The target is an antibiotic biosynthesis monooxygenase family protein from Clostridium.

Target sequence: MFVVIVKNKVKVEGKEEYIDVSRKFASDMTKVDGCIDAKVLVSNQEEDVVLNYELWESEEVFKKYDGSVFLKYKPELREYFIGNITETFEV

Starting antibody Fv, numbered sequentially along each chain: VH: EVQLVESGGGLVQPGGSLRLSCAASGFTDKLYTDHWVRQAPGKGLEWVAEFESYYKDTYYADSVKGRFTISADTSKNTAYLQMNSLRAEDTAVYYCARSQISKHPDFNDGYFDYWGQGTLVTVSS VL: DIQMTQSPSSLSASVGDRVTITCRASQSDVWYVAWYQQKPGKAPKLLIYSSSNLQSGVPSRFSGSRSGTDFTLTISSLQPEDFATYYCQQEKRSPYTFGQGTKVEIK

Predicted structure:
């Protein structure tokens, strides 16, 4: 199994809206073939940090994914986005 | 191999019009943004316009809004820049460039990994 | 619009020197910068994307970093083919603005 973690730094004044949209994004991601789970993790330590967690059947399945769910929500998420770091893991 | 080729540059009088083309070949990715970037003689780079292929959105630098129109014909893999009401300060080499549209997990799609060789536009009496 | 302030405007260096070029973004939400190399009569060539990622085919002597709104391009050991003009460009949003350029010349 393949894990993708995206640590997002967001504008604090828009964090609630970012979280709301991210949860819709994660909910739709759970419907994507080969995406086992997706969640939004809100940092207890850093006020401006929101994580996206995705669990995939494999890295190959993740790489073949067409991005349609993200592209649906990207305009709304971009409004409050500052920057991020992506890390991947094997389970 | 991937390639961008500009055409349509030339000499035009102030107030005139010109249409630039950017022909793309060898690209397989359907998620891209086409850009025009210009460079006046001896000067730096200035972004002019973009056409984003997924949302079909267009954006323009303030210096060209209302005068320039970017468009694309996806069946010909060609982007266009219609330039109207040309001014002397529009004199430049015009490059087309392409960026990728990020799918997930990031928003890193504002860099231009492909460039054409440029076409010269001269606006002079 | 986001302004990118690049320095120096020019520098002279010898082969083998370590060269550092900086850009500063006018807005704190600029997280990523691209760096381009341009030789006379040629199109710009992408060297570094998203502040620190080396473009495929670019020598490892090129590197990029970010500290707040300050962005740095470093050439660890300058080579004869590196004498060119370098531009930074903010990746955040259109209008995608460039620094004014840094001409790297032979000392």
């Amino acid at each position: 199994m393949f894990v993708v973690i995206v640590k997002n730094k967001v504008k604090v004044e828009g964090k609630e809206e970012y979280i709301d949209v991210s949860r819709k994004f994660a909910s739709d991601m759970t419907k994507v073939d080969g995406c086992i789970d997706a969640k939004v993790l809100v940092s207890n330590q850093e006020e401006d940090v929101v994580l996206n967690y995705e669990l995939w059947e494999s890295e190959e399945v993740f790489k073949k994914y067409d991005g349609s769910v993200f592209l649906k929500y990207k305009p709304e998420l971009r409004e409050y986005f500052i920057g991020n770091i992506t890390e991947t893991f094997e389970v | 191999e991937v390639q961008l080729v500009e055409s349509g540059g030339g000499l035009v009088q102030p107030g005139g019009s010109l249409r630039l083309s950017c022909a793309a070949s060898g690209f397989t990715d359907k998620l891209y943004t086409d850009h025009w970037v210009r460079q006046a003689p001896g000067k730096g780079l200035e972004w002019v316009a973009e056409f984003e292929s997924y949302y079909k959105d267009t954006y323009y630098a303030d210096s060209v809004k209302g005068r320039f129109t970017i468009s694309a014909d996806t069946s010909k893999n060609t982007a266009y820049l219609q330039m109207n009401s040309l001014r002397a300060e529009d004199t430049a080499v015009y490059y087309c460039a392409r960026s990728q549209i990020s799918k997930h997990p990031d928003f890193n799609d504002g860099y231009f990994d492909y460039w054409g060789q440029g076409t010269l536009v001269t606006v002079s009496s | 619009d986001i302004q990118m302030t690049q320095s120096p405007s020019s520098l002279s260096a010898s082969v083998g020197d370590r060269v550092t070029i900086t850009c500063r973004a006018s807005q704190s939400d600029v997280w990523y910068v691209a760096w381009y190399q341009q030789k006379p009569g040629k199109a710009p060539k992408l060297l570094i994307y998203s502040s620190s990622n080396l473009q495929s085919g670019v020598p490892s002597r090129f590197s990029g970093s970010r500290s707040g709104t300050d962005f740095t391009l470093t050439i660890s050991s300058l080579q004869p083919e590196d004498f060119a003009t370098y531009y930074c460009q903010q990746e955040k949003r259109s209008p995608y603005t460039f620094g004014q350029g840094t001409k790297v010349e032979i000392k």

Every structure here, and every verdict on whether binding rises, falls or holds, is computed rather than measured.

## Heavy-chain 55, light-chain 32

The first mutant changes heavy-chain tyrosine 55 to glycine and light-chain tyrosine 32 to serine. Tyr55 hydrogen-bonds to the target's Leu71 backbone and rests against Pro75; Tyr32 hydrogen-bonds to its Asn84 backbone. Would you keep this mutant or drop it?

Drop it; predicted binding suffers, and no reliable pose emerges. The shorter residues probably cannot reach those partners, though either loss could be responsible.

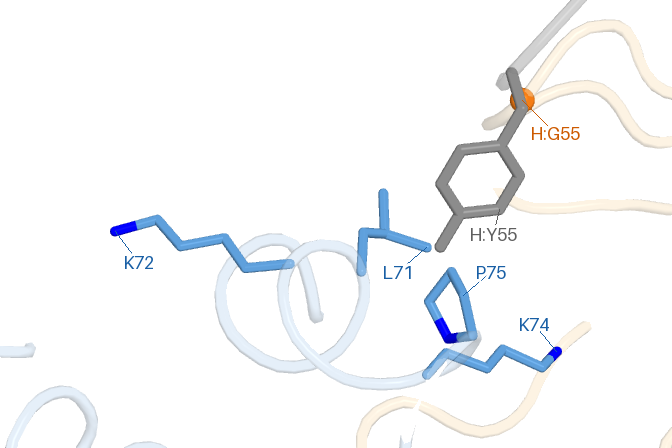
Heavy-chain tyrosine 55 to glycine near Leu71 and Pro75, with the old side chain gray, the new orange and target residues blue. Only one of the repeated predictions is pictured each time, with dashes for its possible hydrogen bonds; the description keeps to bonds found in a majority of the models.

## Heavy-chain 31 and 106

Heavy-chain leucine 31 goes to glycine and aspartate 106 to asparagine. Leu31 leans on the target's Leu71, while Asp106 only grazes Phe70 and Asn84. Would this improve on the parent sequence, our best so far?

No, it is a predicted setback, with uncertain docking. Losing leucine's hydrophobic contact is plausible, but the mutations are not separated.

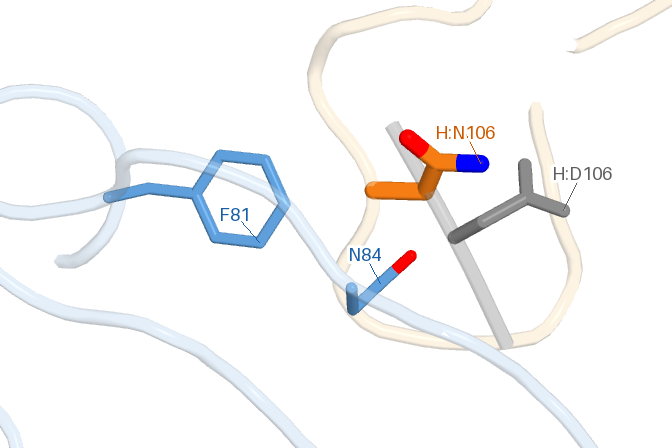
Heavy-chain aspartate 106 to asparagine, beside target Phe81 and Asn84.

## Heavy-chain 103, light-chain 29

Take heavy-chain lysine 103 to phenylalanine and light-chain aspartate 29 to methionine. Lys103 lies against the target's Asp66 and Gly67, and Asp29 forms a salt bridge with its Lys11. Stronger binder, weaker binder or no change?

Much weaker, by prediction, and without a dependable pose. Both mutations remove a charge that probably complements the nearby target loop.

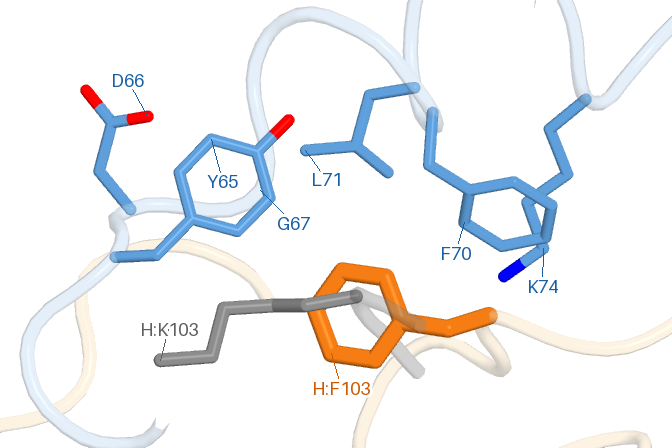
Heavy-chain lysine 103 to phenylalanine, overlaid on the parent's pose near target Asp66 and Gly67.

## Light-chain 31

Light-chain Trp31 covers the target's Lys9, Ile82 and Gly83. Does changing tryptophan 31 to glycine make binding tighter?

No, looser in the model, which cannot place the antibody with confidence. Glycine presumably leaves that patch uncovered.

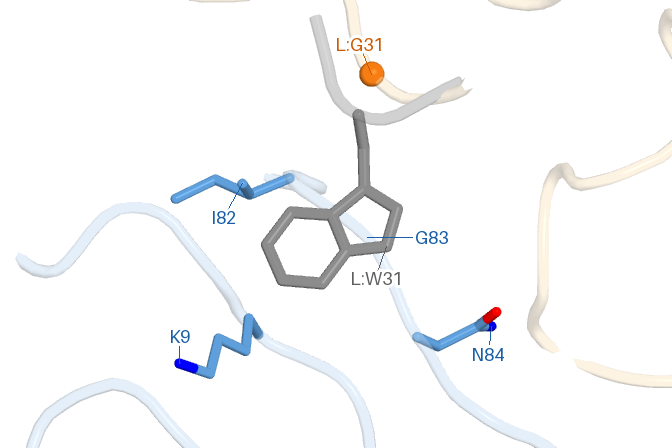
Light-chain tryptophan 31 to glycine, near target Lys9, Ile82 and Gly83.

## Heavy-chain 109

Heavy-chain Asp109, in CDR-H3, makes salt bridges to Lys74 and Arg78 on a target helix. Would you keep aspartate 109 to asparagine?

Drop it; predicted binding falls sharply and the pose becomes doubtful. Asparagine has nearly the same shape, so the negative charge is probably what matters.

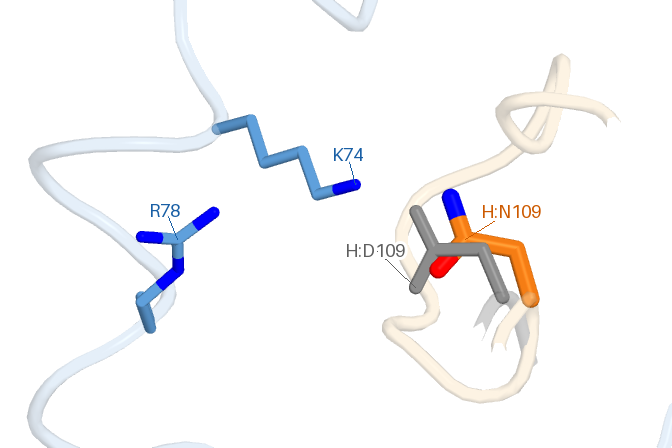
Heavy-chain aspartate 109 to asparagine, facing target Lys74 and Arg78.

## Heavy-chain 109 again

Would heavy-chain aspartate 109 to glycine, opposite the same basic pair, improve on the parent sequence?

No, it is another large predicted setback, with no trustworthy pose. Two uncharged replacements now point to the salt bridges.

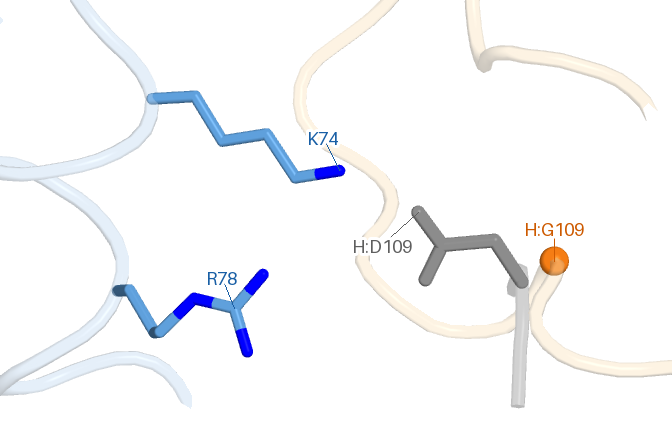
Heavy-chain aspartate 109 to glycine, with target Lys74 and Arg78.

## Heavy-chain 102

Heavy-chain Ser102 brushes the target's Phe70, Leu71 and Lys74. Where would you sort serine 102 to asparagine: stronger, weaker or unchanged?

Predicted binding is about unchanged. Asparagine skims the same residues and apparently adds nothing, so the parent sequence stays.

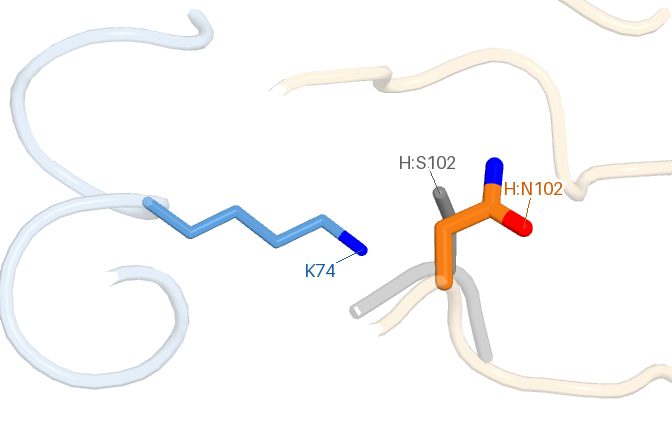
Heavy-chain serine 102 to asparagine, beside target Lys74.

## Heavy-chain 103

Now heavy-chain lysine 103 to phenylalanine comes alone, beside the target's Asp66 and Gly67. Does it bind more tightly?

No, less tightly by prediction, and its placement is unsure. A flexible, positive side chain probably suits this acidic loop better than a ring. The earlier double mutant fared worse still, suggesting that its light-chain mutation also cost something.

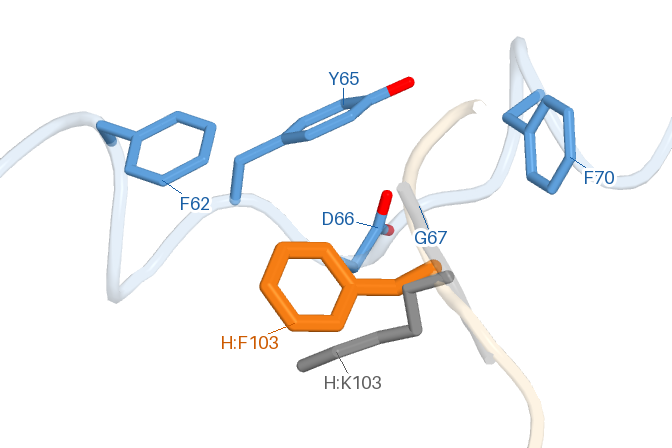
Heavy-chain lysine 103 to phenylalanine, near target Tyr65, Asp66 and Gly67.

## Light-chain 29

Light-chain aspartate 29 to phenylalanine replaces the salt-bridge partner of the target's Lys11. Keep it or drop it?

Drop it; modelled binding weakens, with no convincing pose. A neutral ring cannot pair with lysine's charge, which likely explains the loss.

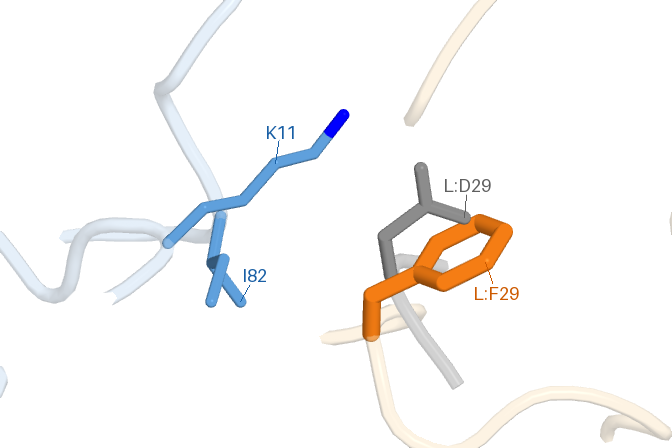
Light-chain aspartate 29 to phenylalanine, near target Lys11 and Ile82.

## Heavy-chain 106

Heavy-chain Asp106 has only glancing contact with the target's Phe70 and Asn84. Would aspartate 106 to serine be an improvement?

Yes, a predicted improvement, and it becomes the parent sequence. Serine also grazes target Lys74, while light-chain Asp29 settles against target Lys11 and light-chain Arg93 approaches that like charge. These small shifts do not clearly explain the gain.

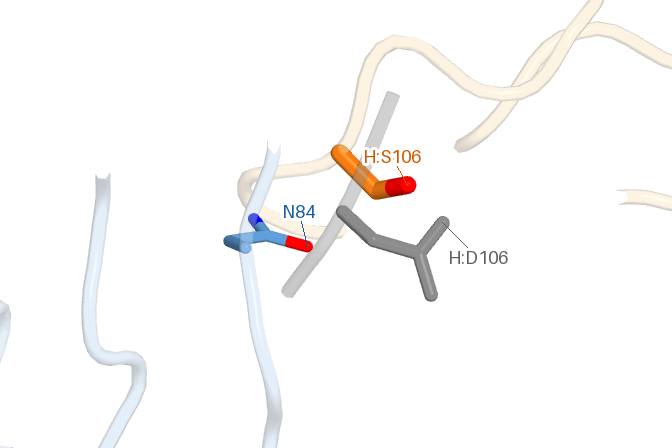
Heavy-chain aspartate 106 to serine, beside target Asn84.

## Heavy-chain 104

Heavy-chain His104 sits against the target's Phe62. Is histidine 104 to tyrosine stronger, weaker or no different?

Stronger in the prediction, so it is carried forward. Tyrosine contacts the target's Val6, Phe25, Asn52 and Phe70 and hydrogen-bonds to Asn52, although heavy-chain Phe107 loses contact with target Lys74. A larger ring with a polar tip seems to suit this partly hydrophobic pocket.

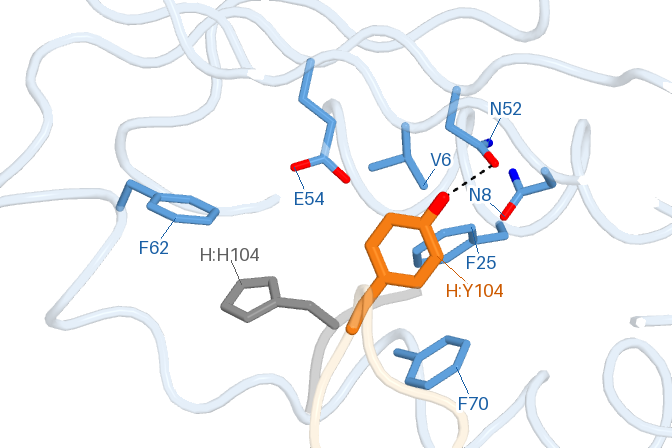
Heavy-chain histidine 104 to tyrosine, among target Val6, Phe25, Asn52 and Phe70.

## Heavy-chain 105

Heavy-chain Pro105 touches the target's Val6 and Thr86, and its backbone hydrogen-bonds to Asn84. Does proline 105 to tyrosine tighten binding?

Yes, the model says so, and we keep it. Tyr105 retains the backbone bond, meets the target's Val6, Phe25, Asn52 and Glu54, and hydrogen-bonds to Glu54. Heavy-chain Tyr104 gives up Val6, Phe25 and its Asn52 bond to hydrogen-bond with Glu54 too. Together the rings probably fill the pocket better.

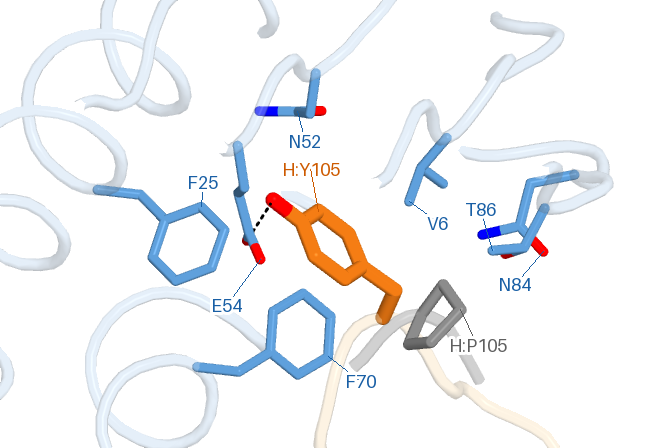
Heavy-chain proline 105 to tyrosine, among target Val6, Phe25, Asn52 and Glu54.

## Light-chain 31 and 92

Light-chain tryptophan 31 goes to isoleucine and lysine 92 to arginine. Trp31 covers the target's Lys9, Ile82 and Gly83; Lys92 hydrogen-bonds to its Phe81 backbone. Would you keep the pair?

Keep it; predicted binding improves, giving a new parent sequence. Ile31 holds only target Ile82, while Arg92 hydrogen-bonds to the target backbone at Arg78, Glu79 and Phe81, despite the like charge of nearby Lys11. Arginine's extra donors may help, but neither mutation is tested alone.

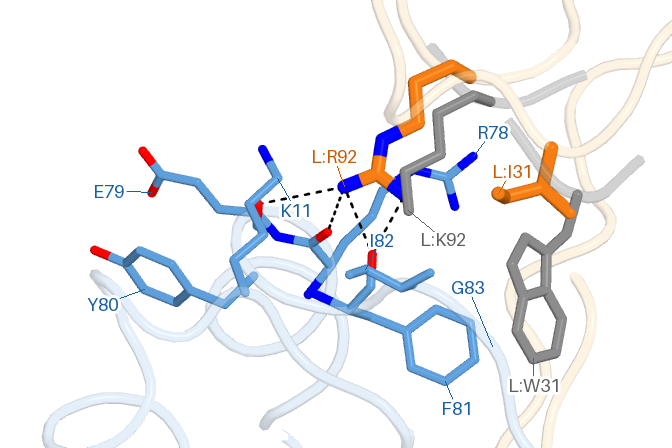
Light-chain tryptophan 31 to isoleucine and lysine 92 to arginine, near target Arg78, Glu79, Phe81 and Ile82.

## Heavy-chain 107, light-chain 29

Consider heavy-chain phenylalanine 107 to tyrosine with light-chain aspartate 29 to isoleucine. Phe107 nestles among the target's Phe70, Lys74, Leu77, Arg78 and Phe81, while Asp29 pairs with its Lys11. Would you swap the parent sequence for this?

No, the predicted setback is large. Tyr107 preserves those contacts, but Ile29 makes no lasting one. The lost salt bridge fits the earlier results at 29, though the added hydroxyl may also hurt.

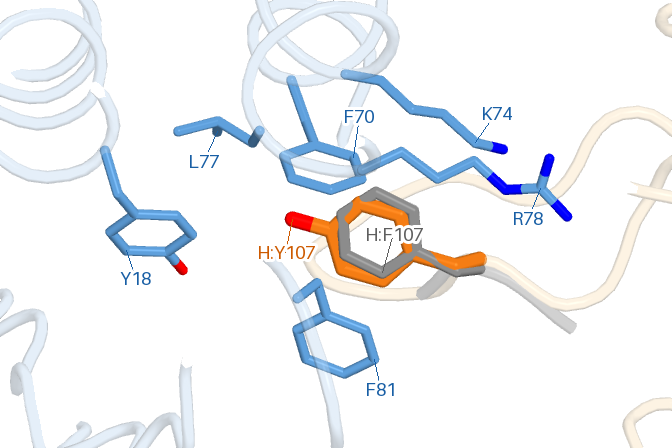
Heavy-chain phenylalanine 107 to tyrosine, among target Phe70, Leu77, Arg78 and Phe81.

## Heavy-chain 105 again

Heavy-chain Tyr105 occupies the pocket and hydrogen-bonds to the target's Glu54. Is tyrosine 105 to methionine stronger, weaker or the same?

Far weaker, as computed. Methionine keeps the hydrophobic contacts but loses Glu54, and the pose shifts, pulling heavy-chain Tyr55 from target Leu71 and Pro75. Hydrophobic bulk alone seems insufficient.

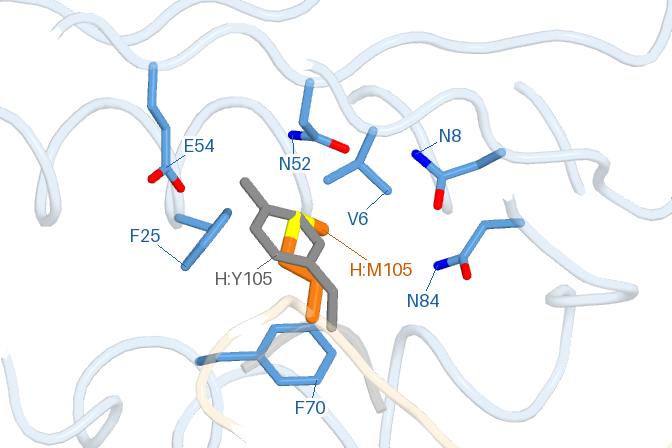
Heavy-chain tyrosine 105 to methionine, near target Val6, Phe25 and Glu54.

## Heavy-chain 104 and 109

Take heavy-chain tyrosine 104 to asparagine and aspartate 109 to tyrosine. Tyr104 bonds to the target's Glu54 and touches Phe62, Tyr65 and Gly67; Asp109 pairs with its Lys74 and Arg78. Does this mutant bind more tightly?

No, predicted binding is much looser and the pose unresolved. Losing the charge at 109 could suffice, so the effect at 104 is unknown.

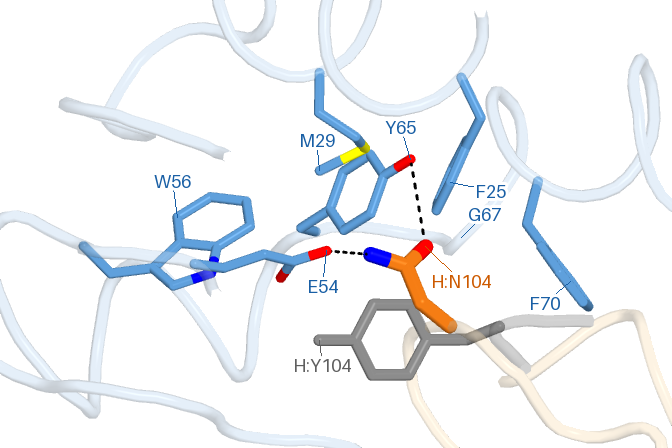
Heavy-chain tyrosine 104 to asparagine, near target Glu54, Tyr65 and Gly67.

## Heavy-chain 31

Heavy-chain Leu31 rests on the target's Leu71. Would you keep leucine 31 to isoleucine?

Drop it; predicted binding suffers badly. Isoleucine still touches Leu71, while heavy-chain Lys103 loses a hydrogen bond to the target's Asp66 backbone. The contacts hardly explain so large a loss.

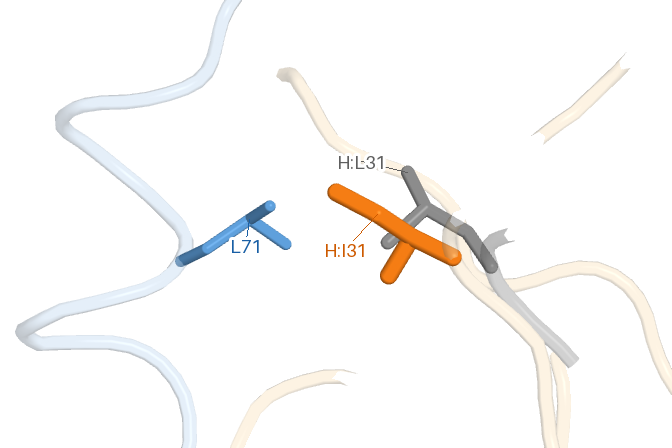
Heavy-chain leucine 31 to isoleucine, against target Leu71.

## Heavy-chain 105 once more

Heavy-chain tyrosine 105 to aspartate replaces the ring lying by the target's Phe25, Phe70 and Glu54. Would that improve on the parent sequence?

No, it is a severe predicted setback. Aspartate keeps the target's Val6 and Asn84 and bonds to Thr86, but loses the deeper pocket; heavy-chain Tyr104 also loses its bond to Glu54. A short acid probably suits neither the aromatic walls nor the glutamate.

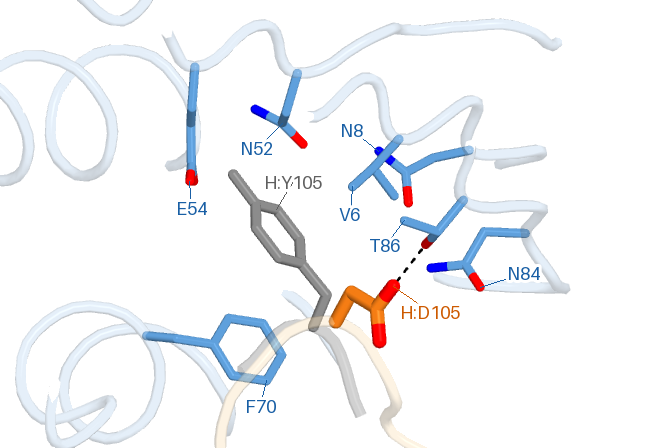
Heavy-chain tyrosine 105 to aspartate, near target Val6, Glu54, Asn84 and Thr86.

## What the target wants

The best design carries heavy-chain Tyr104, Tyr105 and Ser106 with light-chain Ile31 and Arg92. Its modelled interface is confident, and it is predicted to bind far better than the start.

Final sequence: VH: EVQLVESGGGLVQPGGSLRLSCAASGFTDKLYTDHWVRQAPGKGLEWVAEFESYYKDTYYADSVKGRFTISADTSKNTAYLQMNSLRAEDTAVYYCARSQISKYYSFNDGYFDYWGQGTLVTVSS VL: DIQMTQSPSSLSASVGDRVTITCRASQSDVIYVAWYQQKPGKAPKLLIYSSSNLQSGVPSRFSGSRSGTDFTLTISSLQPEDFATYYCQQERRSPYTFGQGTKVEIK

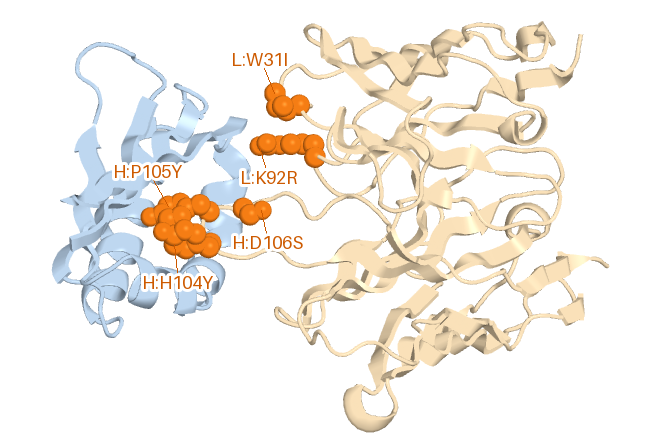
The final complex, target pale blue and binder pale orange, with side chains that differ from the start as orange spheres.

The predictions favor an interface built on CDR-H3. Heavy-chain tyrosines at 104 and 105 fill the target's pocket and bond to Glu54, with serine preferred to aspartate at 106 and Phe107 lying against the neighboring helix. They also favor complementary charges: heavy-chain Asp109 for target Lys74 and Arg78, light-chain Asp29 for target Lys11, and heavy-chain Lys103 by target Asp66. At the edges, heavy-chain Leu31 and Tyr55 hold target Leu71, while light-chain Ile31 and Arg92, supported only as a pair, meet target Ile82 and the nearby backbone.

They disfavor removing those charges, putting methionine or aspartate at heavy-chain 105, stripping light-chain 31 to glycine, and even exchanging heavy-chain Leu31 for isoleucine.